Interviewer: The target is an Immunity protein 30 domain-containing protein from Bacillota: MDKKSLFEILLDSSSNDAEKDDAVIELGINFQDEETVDFLIKVSNDSNFDEMIVASCGESLGQIWLRTQRIDYEKLTCLRGIALSEALSLIKAKRPDWYKTYLDLYPKS

The starting antibody Fv, numbered sequentially along each chain, is: VH: QVQLVQSGAEVKKPGASVKVSCKASGYRFIGFNIHWVRQAPGQGLEWMGYISPLNGETKYNEKFKGKATMTSDTSASTAYMELSSLRSDDTAVYYCARKKPGIIALAYWGQGTTVTVSS VL: DIVMTQSPSTLSASVGDRVTITCKASQSILIKLAWYQQKPGKAPKLLISDASTLQSGVPSRFSGSGSGTEFTLTISSLQPDDFATYFCQQADSDPWTFGQGTKLEIK

This is the structural model for those sequences.
């Protein structure tokens, strides 16, 4: 399924949560461009999406960055809650050096 | 604390080049892209693009491809923008700027560098 | 490119007035809009991010609203320090684009 069709599934209020979650997962598997990353971040911050879908956004973003071997720390700071936890958990497991760098760059207050 | 300090004003002739510097302090330099914004006299603001100090990746507004070259030196915490083949309509103030964590907006700005191109 | 159109281009107002500046995007940018203030000879200053989030150190008389394609910046009671040019900027897609500016003149 092409990228625009997947975005449309996520934006369509008639899509059920399983269809939306599958679309998020497919975006993480098959796409890695900046538009896809930005769209996943946007969905993860929209309170209208179920927590399962938001969690999948975090995982998909982590998978994109791990597959491309290019993490965007600045965009990682735009994640919150369960999406951030899922992304960081995956990054910590697969690239502990990226995780340590994230903590060094953006210390908690 | 976060500061972006730019190099001083430049006066150039047409056909010359100029390299503007932007020295960052008060934060971890590689953690944020450095954006460049242009303002011609009496005009609005134009986004020129950014450089990522982390990996040297650049994004240019198409309008400025071939005119501007953005680089950085992580050991000096400094970003650079070079303007080539200067023309009189390149006369402007050039700003460097940076985002704030979690905000997609330019929160920190350099003081600007005036580049004047005249015969 | 997303075209950002501000209105009015120039606005004259008195101290104490309520002032509203409008910014219209050529397509939806959700809430990915910032407002900047720029005084002569100075760099722009970020006032508002995400359409309505007031930045630290910005007086509470400044507020932003809107989503999608139409946004407003409001100054509830104009002060002498508020004469400046105001720019909106979309951060939804590349290239980032600014409105043409609104010059606020205080009489």
């Amino acid at each position: 399924m092409d990228k625009k069709s997947l975005f449309e599934i996520l934006l369509d209020s008639s899509s059920n949560d399983a269809e939306k979650d599958d679309a998020v997962i497919e975006l993480g598997i098959n796409f890695q461009d900046e538009e896809t990353v930005d769209f996943l971040i946007k969905v993860s911050n929209d309170s209208n999406f179920d927590e399962m879908i938001v969690a999948s956004c975090g995982e998909s973003l982590g998978q994109i960055w791990l597959r491309t071997q290019r993490i965007d720390y600045e965009k990682l700071t735009c994640l919150r809650g369960i999406a951030l936890s899922e992304a960081l958990s995956l990054i910590k497991a697969k690239r502990p050096d990226w995780y340590k760098t994230y903590l060094d760059l953006y210390p908690k207050s | 604390q976060v500061q972006l300090v730019q190099s001083g004003a430049e006066v150039k002739k047409p056909g010359a080049s100029v390299k503007v510097s932007c020295k960052a302090s008060g934060y971890r330099f590689i953690g944020f892209n450095i954006h460049w914004v242009r303002q011609a006299p009496g005009q609005g603001l134009e986004w020129m693009g950014y450089i990522s100090p982390l990996n040297g990746e650049t994004k240019y507004n198409e309008k400025f491809k071939g005119k501007a070259t953005m680089t950085s030196d992580t050991s000096a915490s400094t970003a650079y923008m070079e303007l080539s083949s200067l023309r009189s309509d390149d006369t402007a103030v050039y700003y460097c700027a940076r985002k704030k964590p979690g905000i997609i907006a330019l929160a920190y700005w350099g003081q600007g560098t005036t580049v004047t191109v005249s015969s | 490119d997303i075209v950002m159109t501000q209105s009015p281009s120039t606005l004259s107002a008195s101290v104490g007035d309520r002032v509203t500046i409008t910014c219209k995007a050529s397509q939806s940018i959700l809430i990915k809009l910032a407002w900047y203030q720029q005084k002569p000879g100075k760099a722009p200053k970020l006032l508002i991010s995400d359409a309505s989030t007031l930045q630290s150190g910005v007086p509470s008389r400044f507020s932003g609203s809107g989503s999608g394609t139409e946004f407003t910046l409001t100054i509830s009671s104009l002060q002498p320090d508020d004469f400046a040019t105001y720019f909106c900027q979309q951060a939804d897609s590349d290239p980032w684009t600014f409105g043409q500016g609104t010059k606020l003149e205080i009489k």

Designer: All structures and binding effects here are model predictions, not experimental findings.

Interviewer: How does heavy E57R, in CDR-H2, fare?

Designer: It scores below the starting design. Heavy E57 forms a salt bridge with target R70, and arginine would put a positive charge opposite another. Repulsion is a plausible cause, although the mutant's pose is too uncertain to show it.

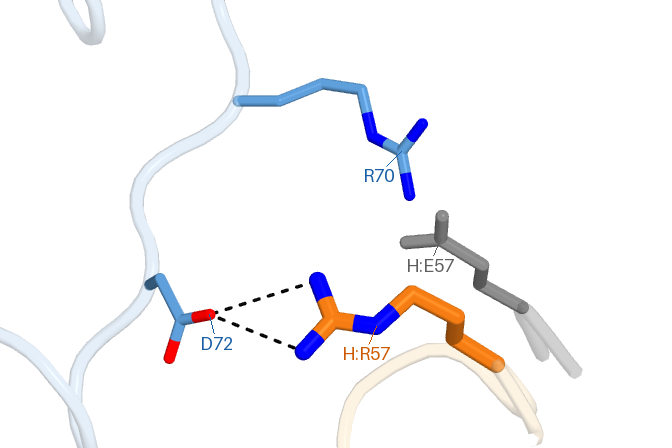
Heavy E57R near target R70 and D72, with the old side chain gray, the new one orange and target residues blue. These views use one predicted model apiece and draw its polar contacts as dashes; the discussion ignores those that don't recur across predictions.

Interviewer: What about heavy R28Y, in CDR-H1?

Designer: This mutant also scores below the start. Heavy R28 rests against target L105, a contact that may suit a long, flexible side chain better than a rigid ring. There is no reliable placement for the tyrosine.

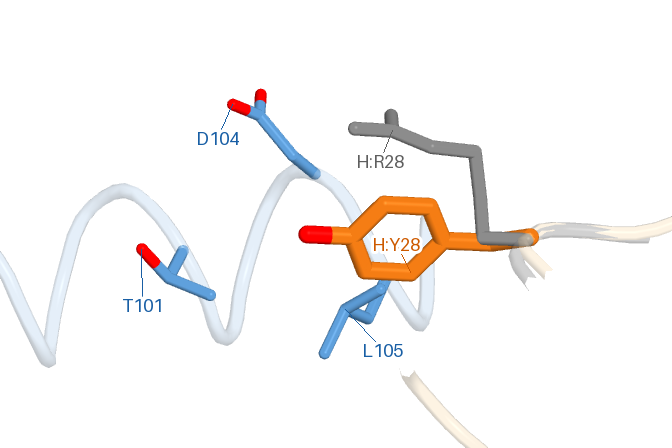
Heavy R28Y laid onto the earlier design's pose, with target T101, D104 and L105.

Interviewer: And heavy G102L, in CDR-H3?

Designer: Leucine scores below glycine. Heavy G102 only grazes target T77 and C78, but that need not mean there is room to fill. A side chain might crowd the site or reshape the loop, though the mutant's binding geometry is unresolved.

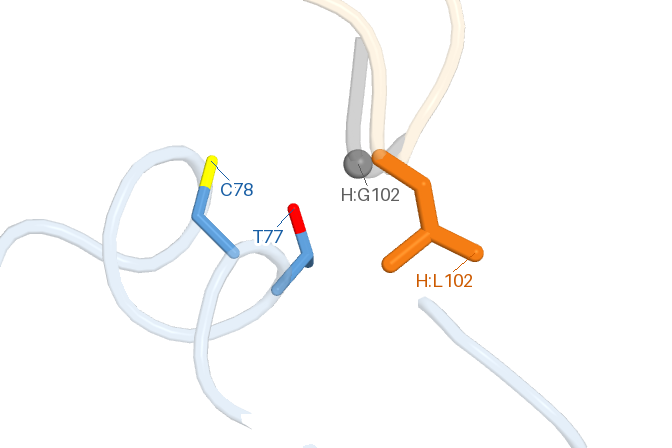
Heavy G102L laid onto the earlier design's pose, with target T77 and C78.

Interviewer: What does heavy F32L do in CDR-H1?

Designer: It scores below the start, which remains the running best. The heavy F32 ring lies against target E74 and Y106. Leucine is hydrophobic too, but may miss the broad aromatic face. Its own contacts cannot be assigned with confidence.

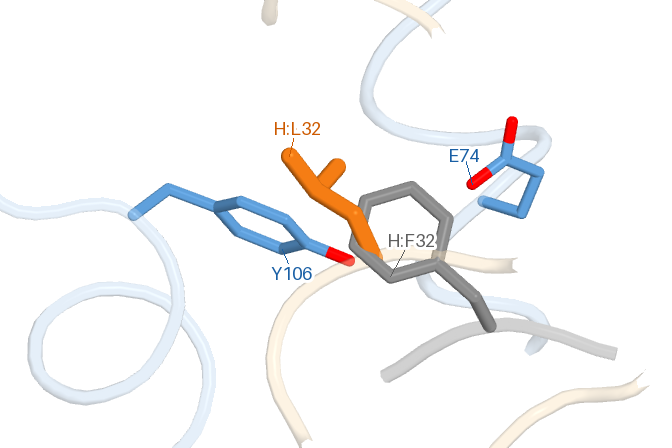
Heavy F32L with target E74 and Y106.

Interviewer: How does a polar side chain do in CDR-H3, with heavy G102N?

Designer: That scores below the running best. Glycine's faint contact with target T77 and C78 again gives way to an uncertain pose. Since polar and hydrophobic replacements both lose ground, glycine's small size or backbone freedom may be what matters.

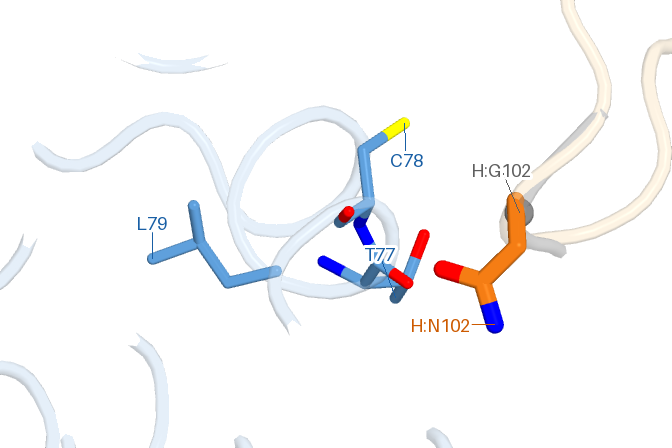
Heavy G102N laid onto the earlier design's pose, with target T77, C78 and L79.

Interviewer: What happens with light D92F, in CDR-L3?

Designer: It scores far above the start and becomes the running best. Light D92 forms a salt bridge with target K42. Phenylalanine gives that up, packs against target F39 and K42, and hydrogen-bonds to K42 through its backbone. Lysine has a long hydrocarbon stem, so this patch probably rewards nonpolar cover more than charge pairing.

Contacts also appear elsewhere: heavy Y50 hydrogen-bonds to target E34, heavy K99 forms a salt bridge with target E74, and light L30 meets target L11. Part of the gain may therefore come from the whole Fv settling differently.

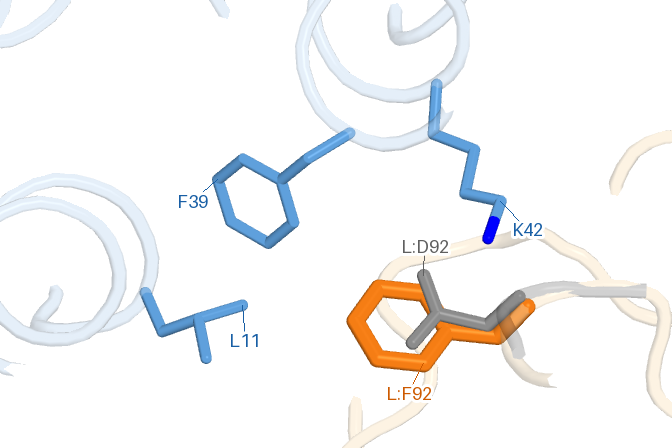
Light D92F with target L11, F39 and K42, the old binder laid onto the new pose.

Interviewer: And light K32M, in CDR-L1?

Designer: This one scores above the running best and is carried forward. Both the old and new side chains lie against target K42. Methionine offers similar length without the positive charge, so it likely preserves the packing while relieving repulsion between lysines.

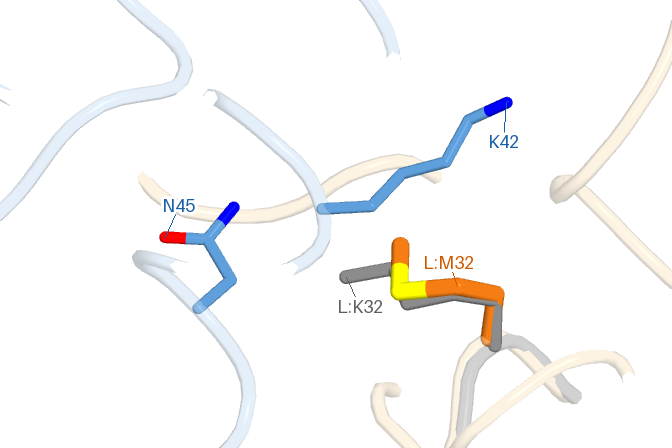
Light K32M with target K42 and N45.

Interviewer: Where does heavy G102W land?

Designer: Below the running best. By now the heavy G102 backbone hydrogen-bonds to the backbone of target T77 and to target R80. Tryptophan keeps those bonds and adds packing on T77, while light L30 gains contact with target K42. However, heavy R28 leaves target L105, and heavy K99 trades its salt bridge with target E74 for packing there and a hydrogen bond to T77. The bulk seems to shift the surrounding interface, consistent with this loop fitting best with glycine.

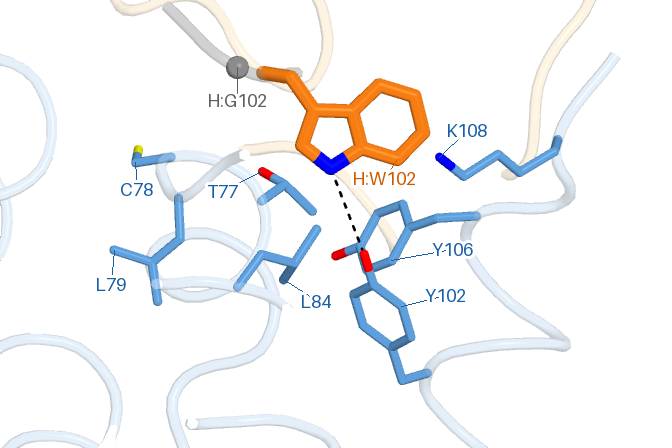
Heavy G102W with target T77, C78, L79, L84, Y102, Y106 and K108.

Interviewer: How about light L30N, in CDR-L1?

Designer: The mutant scores far below the running best. Light L30 sits against target L11, a hydrophobic pairing, whereas asparagine only brushes target L11 and D46. Heavy K99 gains packing on target E74, but that apparently cannot make up for the missing leucine.

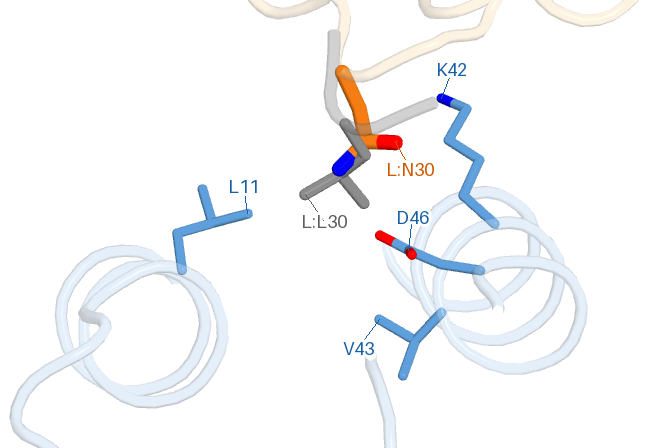
Light L30N with target L11, K42, V43 and D46.

Interviewer: And lysine at that position, light L30K?

Designer: It too scores far below. Lysine keeps leucine's contact with target L11 and also reaches target F49, so lost contact is not the explanation. More likely, placing a charge among these nonpolar residues is costly.

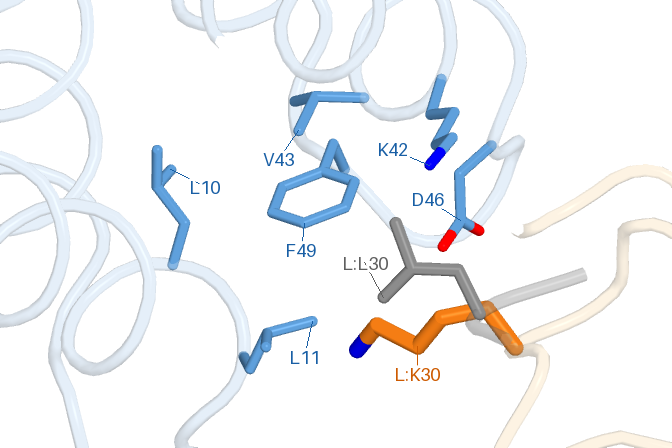
Light L30K with target L10, L11, K42, V43, D46 and F49.

Interviewer: What does heavy F32Y change?

Designer: It scores about level with the running best, so phenylalanine stays. Either ring rests on target Y106, and the added hydroxyl seems to make little difference.

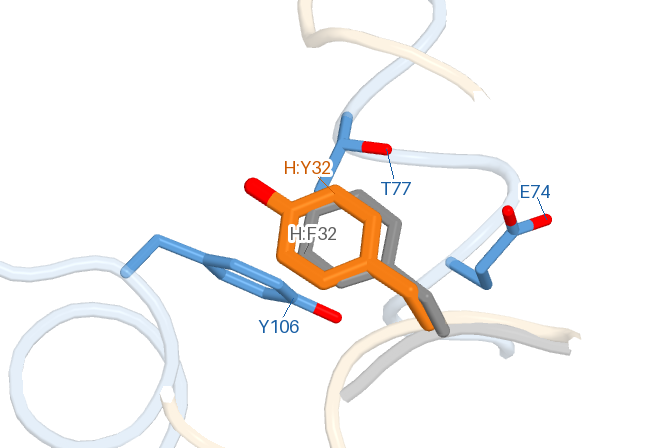
Heavy F32Y with target E74, T77 and Y106.

Interviewer: How does light I29V, in CDR-L1, compare?

Designer: It is roughly a tie, and the mutation is not kept. Neither residue makes lasting contact with the target, and the loop appears to tolerate the slightly smaller side chain.

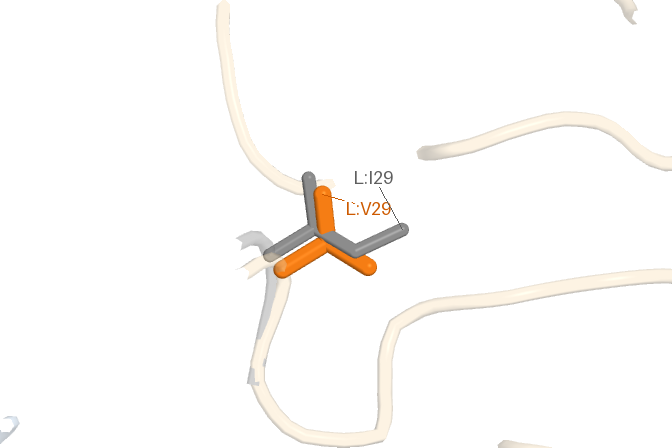
Light I29V, with no target residue close enough to be drawn.

Interviewer: What about light A91Y, in CDR-L3?

Designer: Tyrosine scores above alanine, making this mutant the running best. Both make only glancing contact with target K42, so the local contacts do not explain the gain. Elsewhere, heavy K99 exchanges its salt bridge with target E74 for packing there and a hydrogen bond to target T77. An indirect effect is possible, but the same exchange accompanies heavy G102W, so it is not a sufficient explanation.

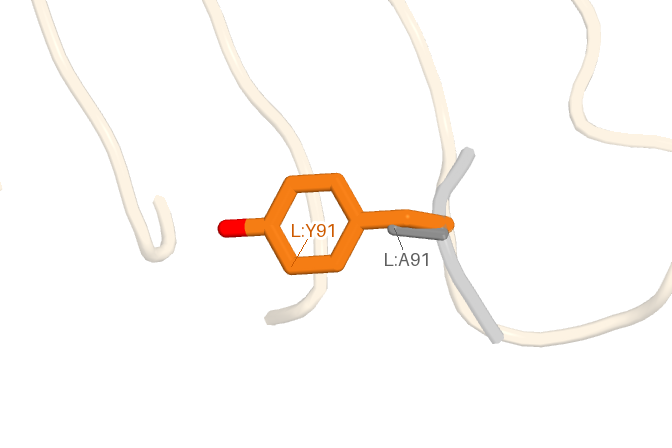
Light A91Y, with no target residue close enough to be drawn.

Interviewer: How does light L30S fare?

Designer: It scores below the running best. Serine hydrogen-bonds to target D46 in place of leucine's packing on target L11. Light M32 also loses contact with target N45, and heavy K99 loses its packing on target E74 and its bond to target T77. Together with asparagine and lysine, this suggests the position needs a hydrophobic side chain.

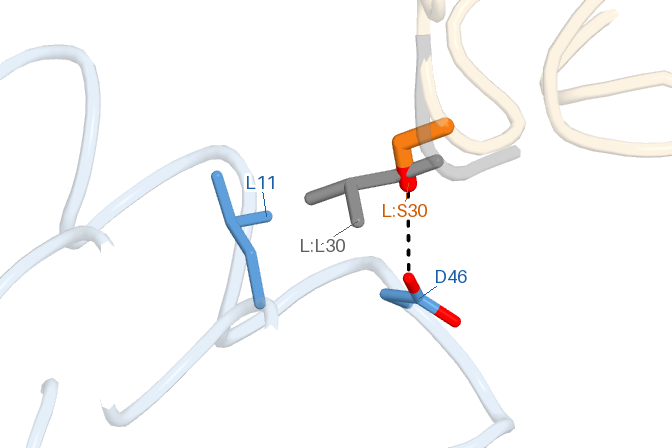
Light L30S with target L11 and D46.

Interviewer: And heavy I104M, in CDR-H3?

Designer: The two score about the same, and isoleucine stays. Heavy I104 touches target C78, while methionine spreads across target I41, K42, N45 and C78. Heavy F32 also picks up target T77, but heavy K99 loses its packing on target E74 and its hydrogen bond to T77. The gains and losses may simply cancel.

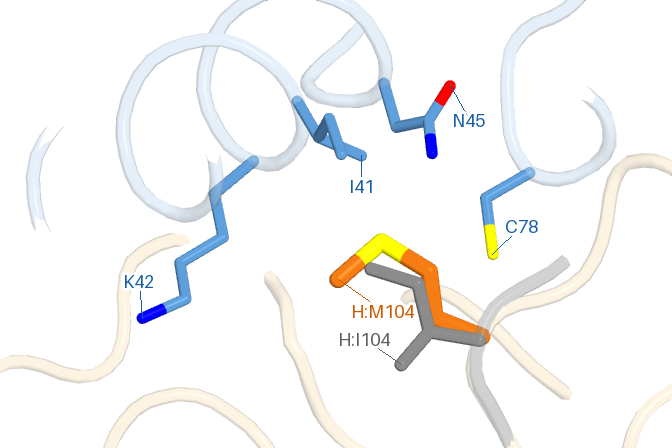
Heavy I104M with target I41, K42, N45 and C78.

Interviewer: What about its neighbour, heavy I103F?

Designer: That scores on a par with the running best and is not adopted. Isoleucine skims target T77 and C78, whereas phenylalanine lies against target R80, and heavy K99 gains a hydrogen bond to the T77 backbone. Aromatic rings often pair well with arginine, but here the new contacts bring no clear predicted benefit.

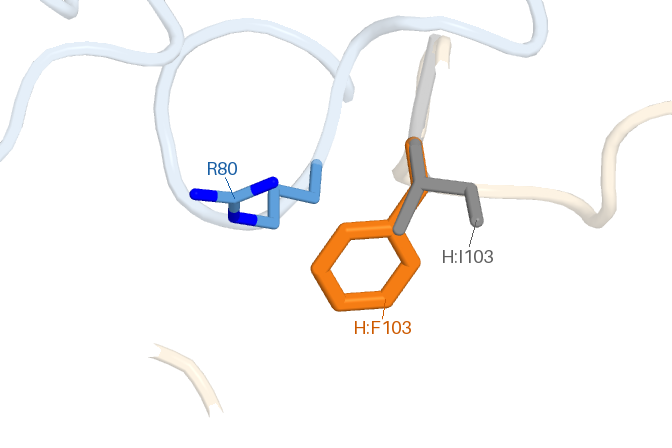
Heavy I103F with target R80.

Interviewer: What happens with heavy N33Q, in CDR-H1?

Designer: Glutamine scores far below the running best. Heavy N33 packs against target E74 and hydrogen-bonds to it through both backbone and side chain. Glutamine keeps the packing and backbone bond but loses the side-chain bond. Heavy K99 also loses its packing on target E74 and C78 and its bond to target T77. The extra methylene probably puts the amide out of register and disturbs the nearby contacts.

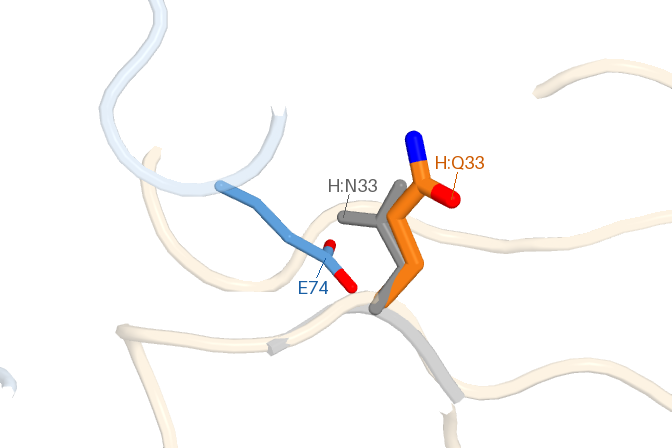
Heavy N33Q with target E74.

Interviewer: And heavy F32V?

Designer: It scores below the running best. Valine loses the ring's contact with target Y106 and only just reaches target E74. With leucine also worse and tyrosine level, the position appears to prefer an aromatic ring.

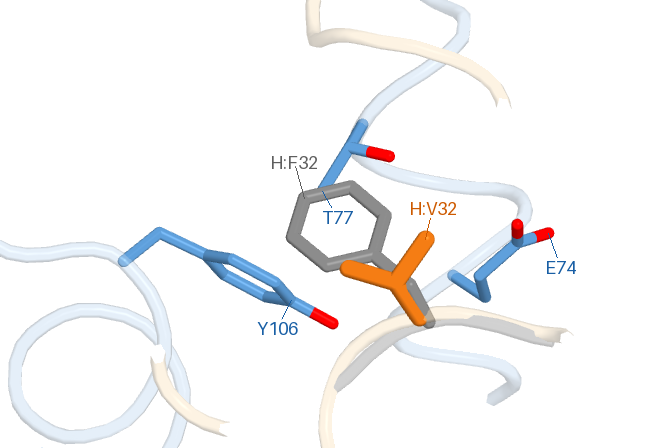
Heavy F32V with target E74, T77 and Y106.

Interviewer: Which design is best overall?

Designer: The one carrying light D92F, K32M and A91Y, with the heavy chain unchanged. It scores far above the start, and its interface is predicted with confidence. Its sequence is: VH: QVQLVQSGAEVKKPGASVKVSCKASGYRFIGFNIHWVRQAPGQGLEWMGYISPLNGETKYNEKFKGKATMTSDTSASTAYMELSSLRSDDTAVYYCARKKPGIIALAYWGQGTTVTVSS VL: DIVMTQSPSTLSASVGDRVTITCKASQSILIMLAWYQQKPGKAPKLLISDASTLQSGVPSRFSGSGSGTEFTLTISSLQPDDFATYFCQQYFSDPWTFGQGTKLEIK

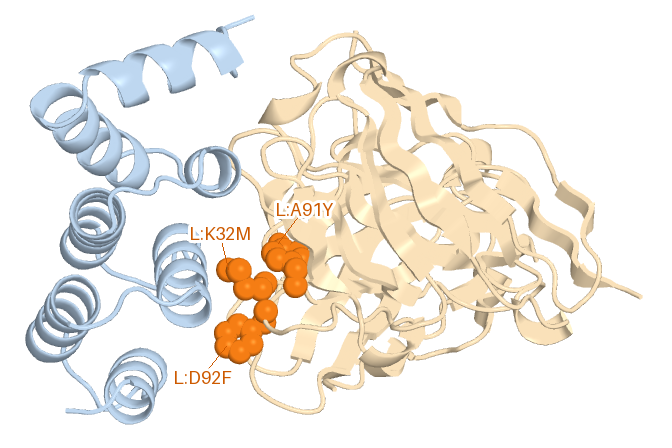
The whole final complex, with the target pale blue, the binder pale orange and side chains that differ from the start as orange spheres.

Interviewer: What does this target want from a binder?

Designer: On the light chain, the predictions favor hydrophobic side chains around target L11, F39 and K42: light L30 against L11, light F92 against F39 and K42, and light M32 against K42 and neighbouring N45. They also favor light Y91, for reasons the contacts leave unclear.

On the heavy chain, they favor the short amide of N33 for bonding to target E74, an aromatic ring at heavy position 32 against target Y106, and heavy G102, whose backbone bonds to target T77 and R80. Heavy R28 lies on target L105, and heavy K99 engages target E74, T77 and C78. Modelled salt bridges join heavy K59 to target E34 and light D50 to target R80, though no mutant tests them.

The predictions argue against polar or charged residues at light position 30, lysine at light 32, a longer amide at heavy 33, aliphatic residues at heavy 32, tyrosine at heavy 28, charge reversal at heavy 57 and added side chains at heavy 102. Extra contacts alone, as at heavy 103 and 104, are not enough to improve predicted binding.